Designing a minibinder against a Dactylosporangium DUF5753 protein

A tyrosine on a beta strand is the landmark of this site on the DUF5753 domain-containing protein from Dactylosporangium. Around it lie a leucine, a loop bearing histidine and proline, and several charged side chains. Here an 82-residue minibinder was mutated against that surface, with each mutant compared to the best design so far, the incumbent. All structures and effects on binding came from computation, and none was measured in an experiment.

Target sequence: MRNFYESPELVVTMDHFVILRPAHVQYRLDFLEGVYVLQHPRSGRTRPAQEIRAQYGVHDVRLFHTSDRQTFGQVRRALIRALEWRAHYATSAEA

Starting binder: HKEITIKTKGVTEKNAKKIIDKIVEKMKKLGFDEEIVRKDLTTLMNALKEAGKGKSVEKVFRNENGDTITVILEGLSEEELQ

Computed backbone of the complex, before any changes:
């Protein structure tokens, strides 16, 4: 499988996390460090937004955000799988 | 394979180091690399500091055995004021 996730808003490939909207931004997976989730507090009955963030160079960047829990989970799992796949191949190649 | 969640509430700038040290020690006992965990937790704590009051950050750590530890740090929104 070449793409771990694909939608009109973003694509997760073997090498890149690509934001398509609102503007095209491409992050190399090799340069992502410390991927984490930021959750905002609940305010009454409103579903809080969730963010996927990481270090990219010296910057902390927001890779993705949504209040749609299903979409958030799909994108997060795809990114984790892509990063794990790269780590696996990097380890195997050096053996 | 084990799946463990470590959640710490009431995180502040003053208790951040103590919290990191405590989590690192626990994860070391669970077979995670201390140097890697400390670096990643420090980065996560800095992210919480920049995010602001009442925020929560979460990161999944995985070792070679497939064990996972999910660390959740929840910042203190506001302490009682006198």
């Amino acid at each position: 499988m070449r793409n771990f996730y694909e939608s009109p808003e973003l694509v997760v490939t073997m090498d890149h996390f690509v934001i398509l909207r609102p503007a095209h931004v491409q992050y190399r997976l090799d340069f992502l460090e410390g991927v984490y989730v930021l959750q905002h507090p609940r305010s009454g009955r409103t579903r809080p937004a969730q963010e996927i963030r990481a270090q990219y160079g010296v910057h902390d960047v927001r890779l993705f955000h949504t209040s749609d829990r299903q979409t958030f989970g799909q994108v997060r799992r795809a990114l984790i799988r892509a990063l794990e796949w790269r780590a696996h191949y990097a380890t195997s190649a050096e053996a | 394979h084990k799946e463990i969640t470590i959640k710490t509430k009431g995180v502040t700038e003053k208790n951040a180091k103590k919290i990191i040290d405590k989590i690192v020690e626990k994860m070391k006992k669970l077979g995670f690399d201390e140097e890697i965990v400390r670096k990643d937790l420090t980065t996560l704590m800095n992210a919480l500091k920049e995010a602001g009051k009442g925020k929560s950050v979460e990161k999944v750590f995985r070792n070679e055995n497939g064990d996972t530890i999910t660390v959740i740090l929840e910042g203190l929104s506001e302490e009682e004021l006198q």

In the starting model, the binder's second strand paired with the target through backbone hydrogen bonds, Ser56 to target Gln39 and Glu58 to target Val37. Binder Leu44, Ala47 and Val57 gathered around the tyrosine, Tyr36, while binder Glu58 and Arg62 formed salt bridges with target Arg76 and Glu84.

1. L76K raised predicted affinity and became the incumbent. This binder loop position made no lasting contact with the target as either leucine or lysine. Lysine generally suits solvent better than leucine does, but the contacts did not explain the gain.

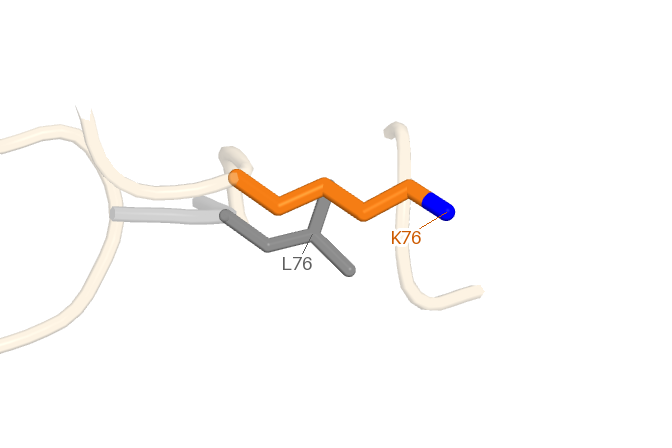
L76K, with no target residue near enough to draw; in all close-ups the old side chain is gray, the new one orange and target residues blue. Each close-up shows one of several predicted models, with close polar atoms joined by dashes; only those that persist from model to model count as bonds in the text.

2. L44G sent predicted affinity sharply down. Leu44, on the binder's second helix, had rested against target Tyr36, and with glycine there the complex could not be modelled with confidence. Glycine offers the ring no side chain and also tends to destabilize helices, so either effect may have contributed.

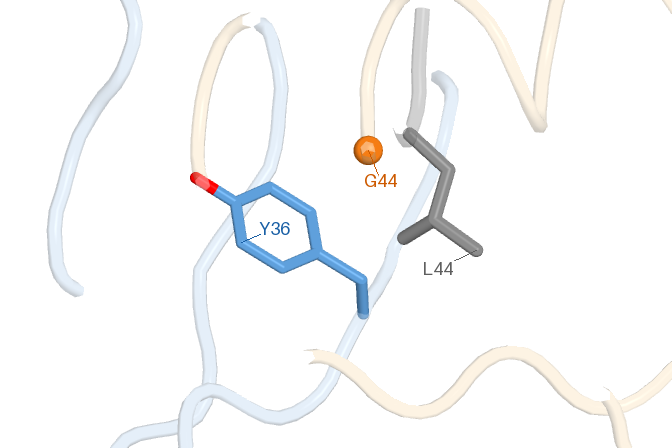
L44G beside target Tyr36.

3. With K55P, predicted affinity stayed about level, and the mutation was not kept. Lys55, in the loop before the binder's second strand, had lain against target His40 and Pro41, whereas proline only grazed Leu38, Gln39 and Pro41. Binder Thr43 and Lys59 picked up contact with target Tyr36, perhaps offsetting the looser fit.

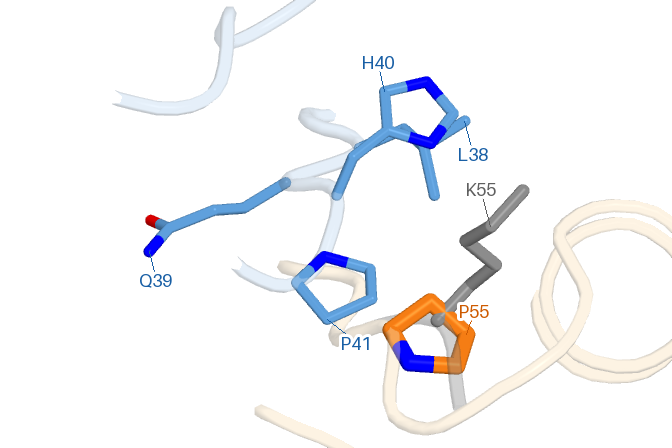
K55P with target Leu38, Gln39, His40 and Pro41.

4. K55A lifted predicted affinity and was carried forward. Alanine preserved the contact with target His40 and Pro41, suggesting that a methyl group was enough here and that lysine's long, charged chain was unnecessary. Binder Thr43 and Lys59 gained contact with target Tyr36, while binder Val57 left the ring and Lys59 lost its hydrogen bond to target Val35.

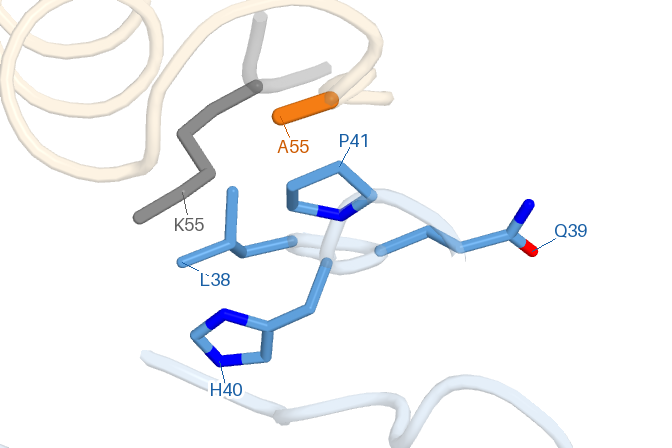
K55A with target Leu38, Gln39, His40 and Pro41.

5. V57A made little difference to predicted affinity, so valine stayed. On the binder's second strand, Val57 had been leaning on target Leu38, and alanine merely brushed that residue and Val37. Binder Ala47 gained contact with Leu38 and binder Glu50 paired with target Arg53, which may have compensated.

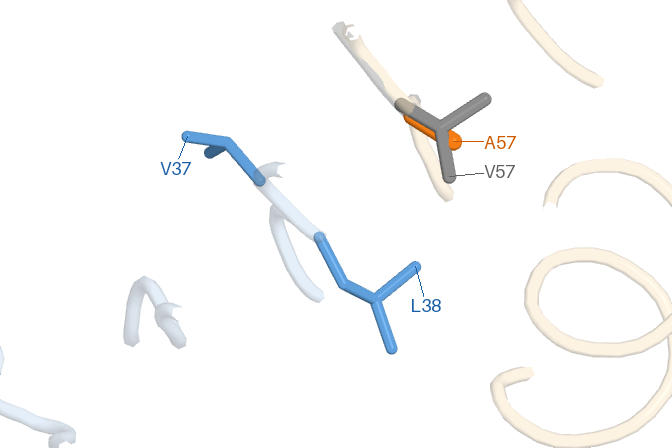
V57A near target Val37 and Leu38.

6. Predicted affinity fell steeply with E58V. The binder's strand kept its backbone hydrogen bond to target Val37, but valine could not replace the glutamate's salt bridge with target Arg76. Since valine normally sits well in strands, the missing charge pair was the likely cause, and a new bridge from binder Glu50 to target Arg53 did not make up for it.

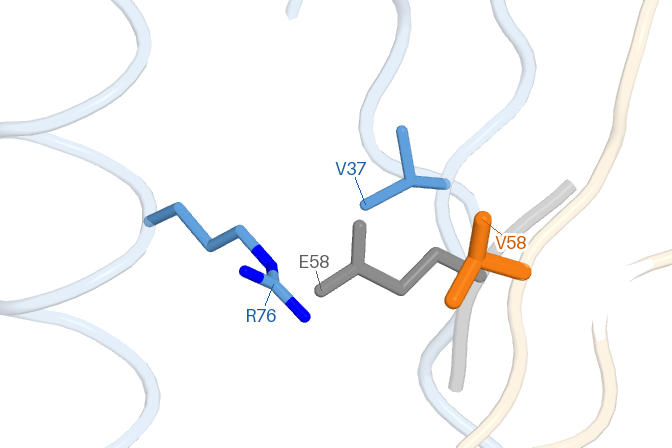
E58V with target Val37 and Arg76.

7. K17E left predicted affinity essentially unchanged and was set aside. Neither residue at this position on the binder's first helix held a contact with the target, so the reversed charge apparently had no partner to attract or repel.

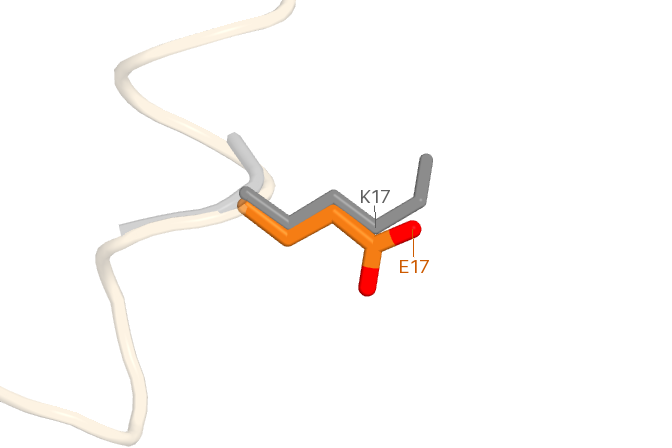
K17E, with no target residue close enough to draw.

8. T43W lowered predicted affinity. Threonine on the binder's second helix had touched target Tyr36, but tryptophan lay against target Gln55 and Asp60 instead, and binder Ala55 lost touch with target His40. Trading contact with an aromatic ring for a bulky group against polar residues was probably a poor exchange.

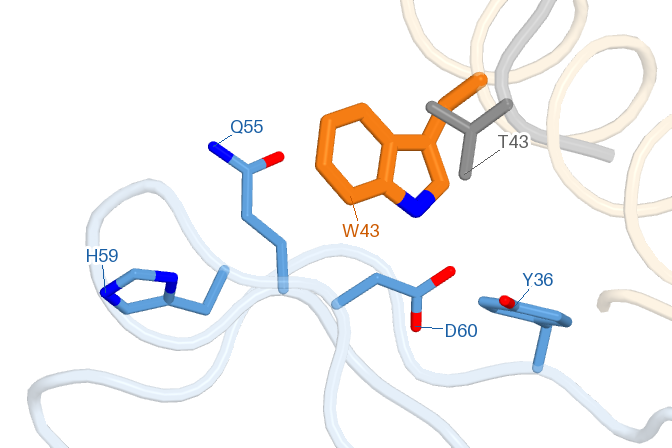
T43W among target Tyr36, Gln55, His59 and Asp60.

9. V57Y brought a large fall in predicted affinity. Where the binder's valine had fitted against target Leu38, tyrosine left no reliable model of the complex. Given that alanine was tolerated, this strand position seemed to have room to shrink but not to take an aromatic ring.

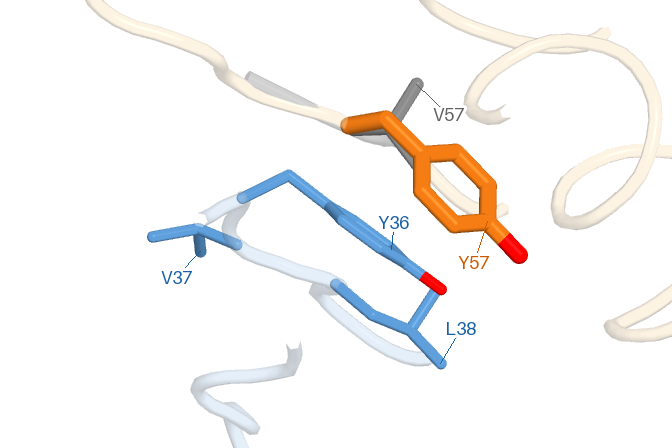
V57Y near target Tyr36, Val37 and Leu38.

10. D40R brought a large rise in predicted affinity and took over as the incumbent. Aspartate on the binder's second helix had made no stable contact, whereas arginine lay along target Glu33 and Gly34, formed a salt bridge with Glu33 and hydrogen-bonded to target Gln55. Its reach and positive charge plausibly suited an acidic loop that aspartate could only repel. The binder also gained the Glu50 bridge to target Arg53 and recovered the Lys59 bond to target Val35.

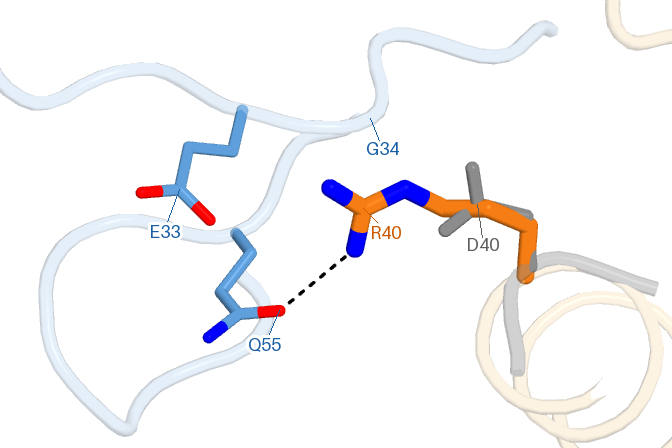
D40R with target Glu33, Gly34 and Gln55.

11. Under A55R, predicted affinity dropped heavily. The binder's alanine had touched target Pro41, and arginine added contact with Leu38 and a hydrogen bond to His40. At the other end of the site, however, binder Arg40 lost its packing on target Glu33 and Gly34 and its bond to target Gln55. The long side chain may have shifted the whole binder, consistent with alanine's earlier advantage over lysine.

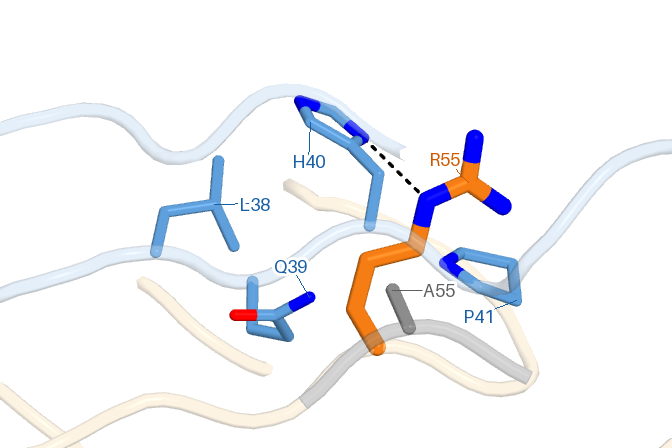
A55R with target Leu38, Gln39, His40 and Pro41.

12. K53L had no clear effect on predicted affinity, and the incumbent stood. Lysine and leucine in this binder loop both only skimmed target Pro41, presumably too lightly for a more hydrophobic side chain to matter.

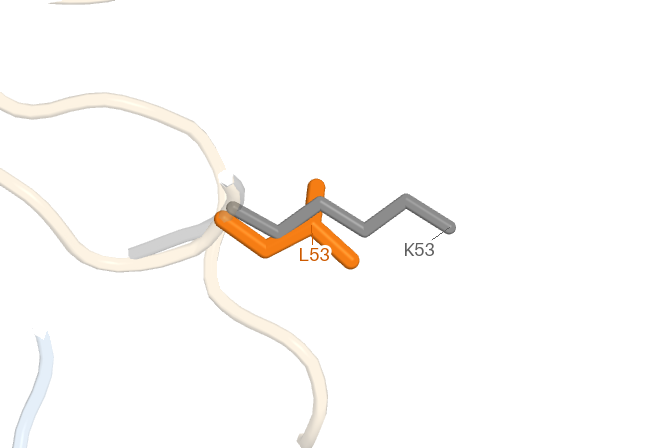
K53L, with no target residue close enough to draw.

13. Predicted affinity held steady with S56L, which was not adopted. Leucine made the same backbone hydrogen bond to target Gln39 as serine had. This position on the binder's strand appeared to work through its main chain, leaving the side chain fairly free.

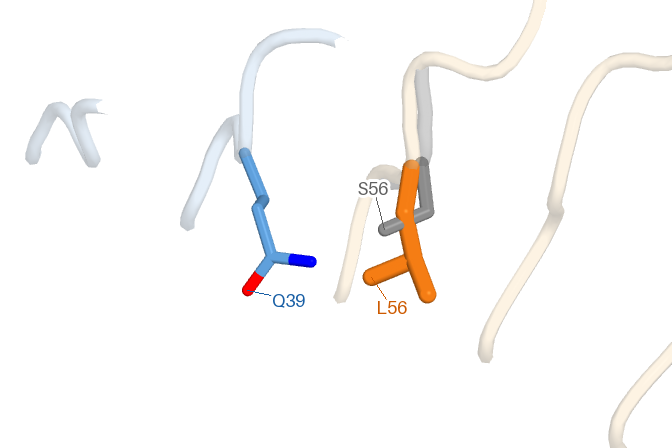
S56L beside target Gln39.

14. R62E barely moved predicted affinity, and arginine remained. The mutation removed the salt bridge from the binder's second strand to target Glu84, and the glutamate found no new partner. Unlike the pair with target Arg76, this one seemed dispensable, perhaps because it was more exposed to solvent.

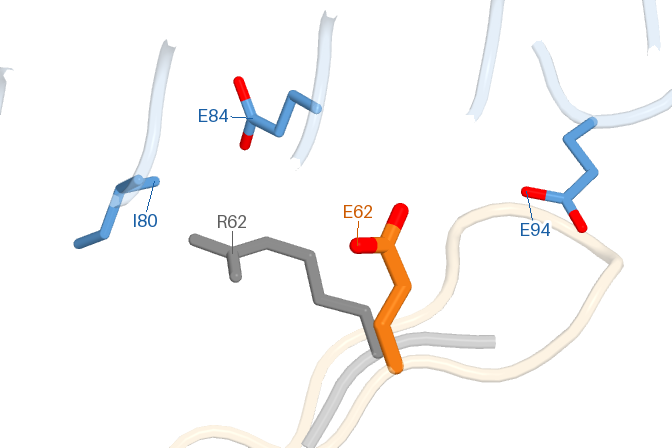
R62E near target Ile80, Glu84 and Glu94.

15. D33K scarcely changed predicted affinity and was left behind. This binder loop position had no persistent target contact with either charge. Binder Lys59 lost its hydrogen bond to target Val35 at no evident cost.

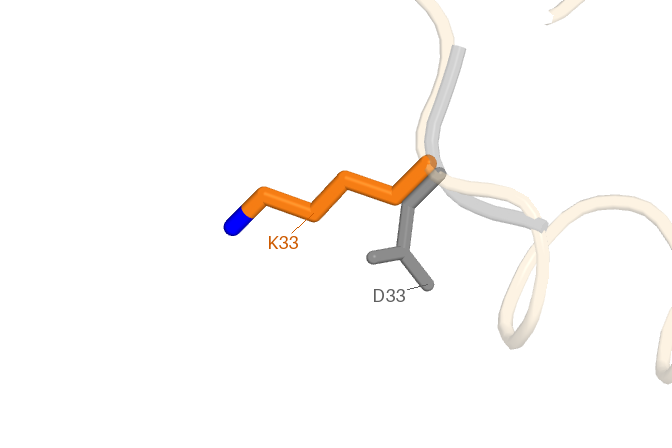
D33K, with no target residue close enough to draw.

16. K59W cut predicted affinity severely. Lys59, on the binder's second strand, had stretched along target Gly34, Val35 and Tyr36 and hydrogen-bonded to the Val35 backbone. Tryptophan kept only the Tyr36 contact. Binder Arg40 also lost its hold on target Gly34 and Gln55, though it gained a bond to the Glu33 backbone. A rigid ring system probably could not follow the surface as the flexible lysine had.

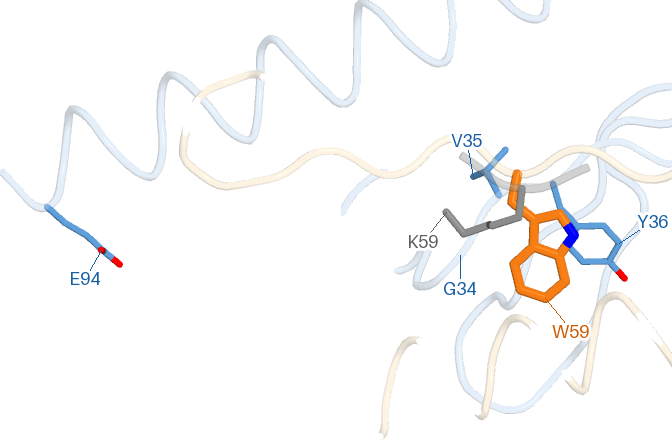
K59W with target Gly34, Val35, Tyr36 and Glu94.

17. V60E gave much the same predicted affinity, so it was not retained. The binder's valine had made glancing contact with target Arg76, and glutamate made an equally faint one with target Ile80. No salt bridge formed, so a nearby opposite charge was evidently not enough.

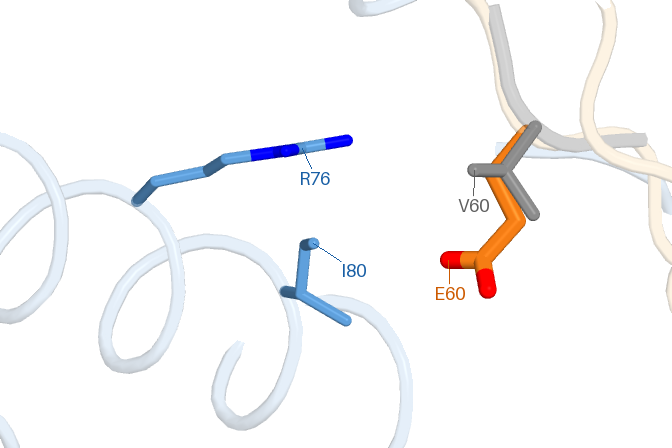
V60E near target Arg76 and Ile80.

18. With K59D, predicted affinity fell a long way. Like tryptophan, aspartate retained target Tyr36 but gave up Gly34 and Val35, and binder Arg40 lost its salt bridge with target Glu33 and its bond to target Gln55. Both replacements suggested a need for a slender, positive side chain beside the acidic loop. The Val35 hydrogen bond alone was an unlikely explanation, since it had vanished harmlessly in other mutants.

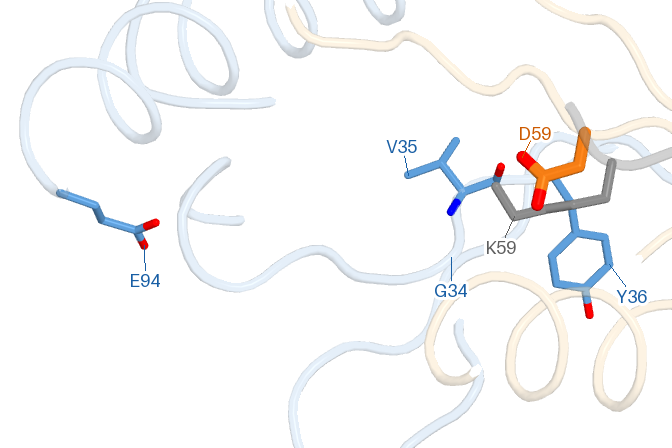
K59D with target Gly34, Val35, Tyr36 and Glu94.

19. E50K produced about the same predicted affinity, and the incumbent stayed. Lysine on the binder's second helix broke the glutamate's salt bridge with target Arg53 and made no lasting contact of its own, while binder Lys59 again lost its bond to target Val35. The bridge appeared to contribute little.

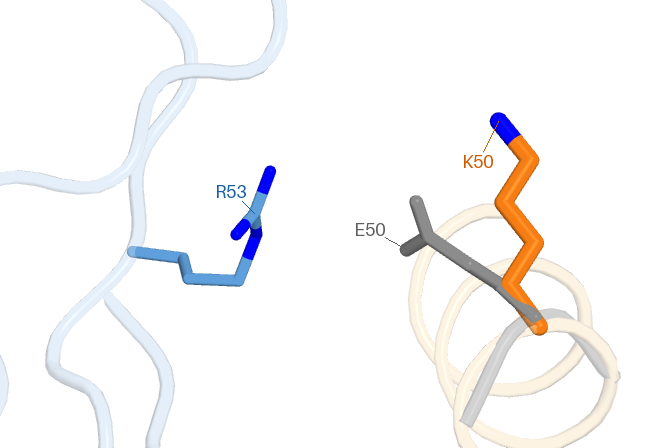
E50K beside target Arg53.

The best design overall was L76K+K55A+D40R, with a confidently modelled interface and a predicted affinity far above that of the starting binder.

Final binder: HKEITIKTKGVTEKNAKKIIDKIVEKMKKLGFDEEIVRKRLTTLMNALKEAGKGASVEKVFRNENGDTITVILEGKSEEELQ

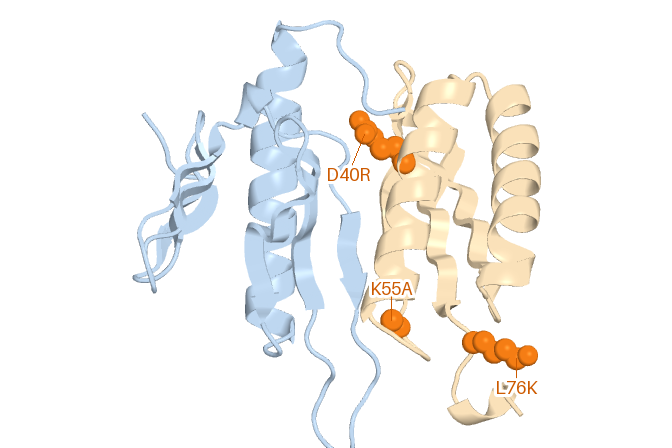
The final complex, with the target in pale blue, the binder in pale orange and the side chains that differ from the start as orange spheres.

For this target, the predictions favored a binder strand paired with target Val37 and Gln39, alongside a helix covering target Tyr36 and Leu38. That cover came from a hydrophobic Leu44 and the compact Thr43, Ala47, Ala51 and Val57 of the binder. Alanine was the preferred residue at binder position 55, against target Pro41.

The charges that mattered in the models were binder Glu58 facing target Arg76, binder Arg40 reaching target Glu33 and Gln55, and binder Lys59 lying along target Gly34 to Tyr36. The bridges from binder positions 50 and 62 appeared optional, and Lys76 helped for reasons the interface did not reveal. The predictions disfavored glycine at binder position 44, large aromatics at 43, 57 and 59, arginine at 55, replacing the acid at 58 with valine, and an acid at 40 or 59.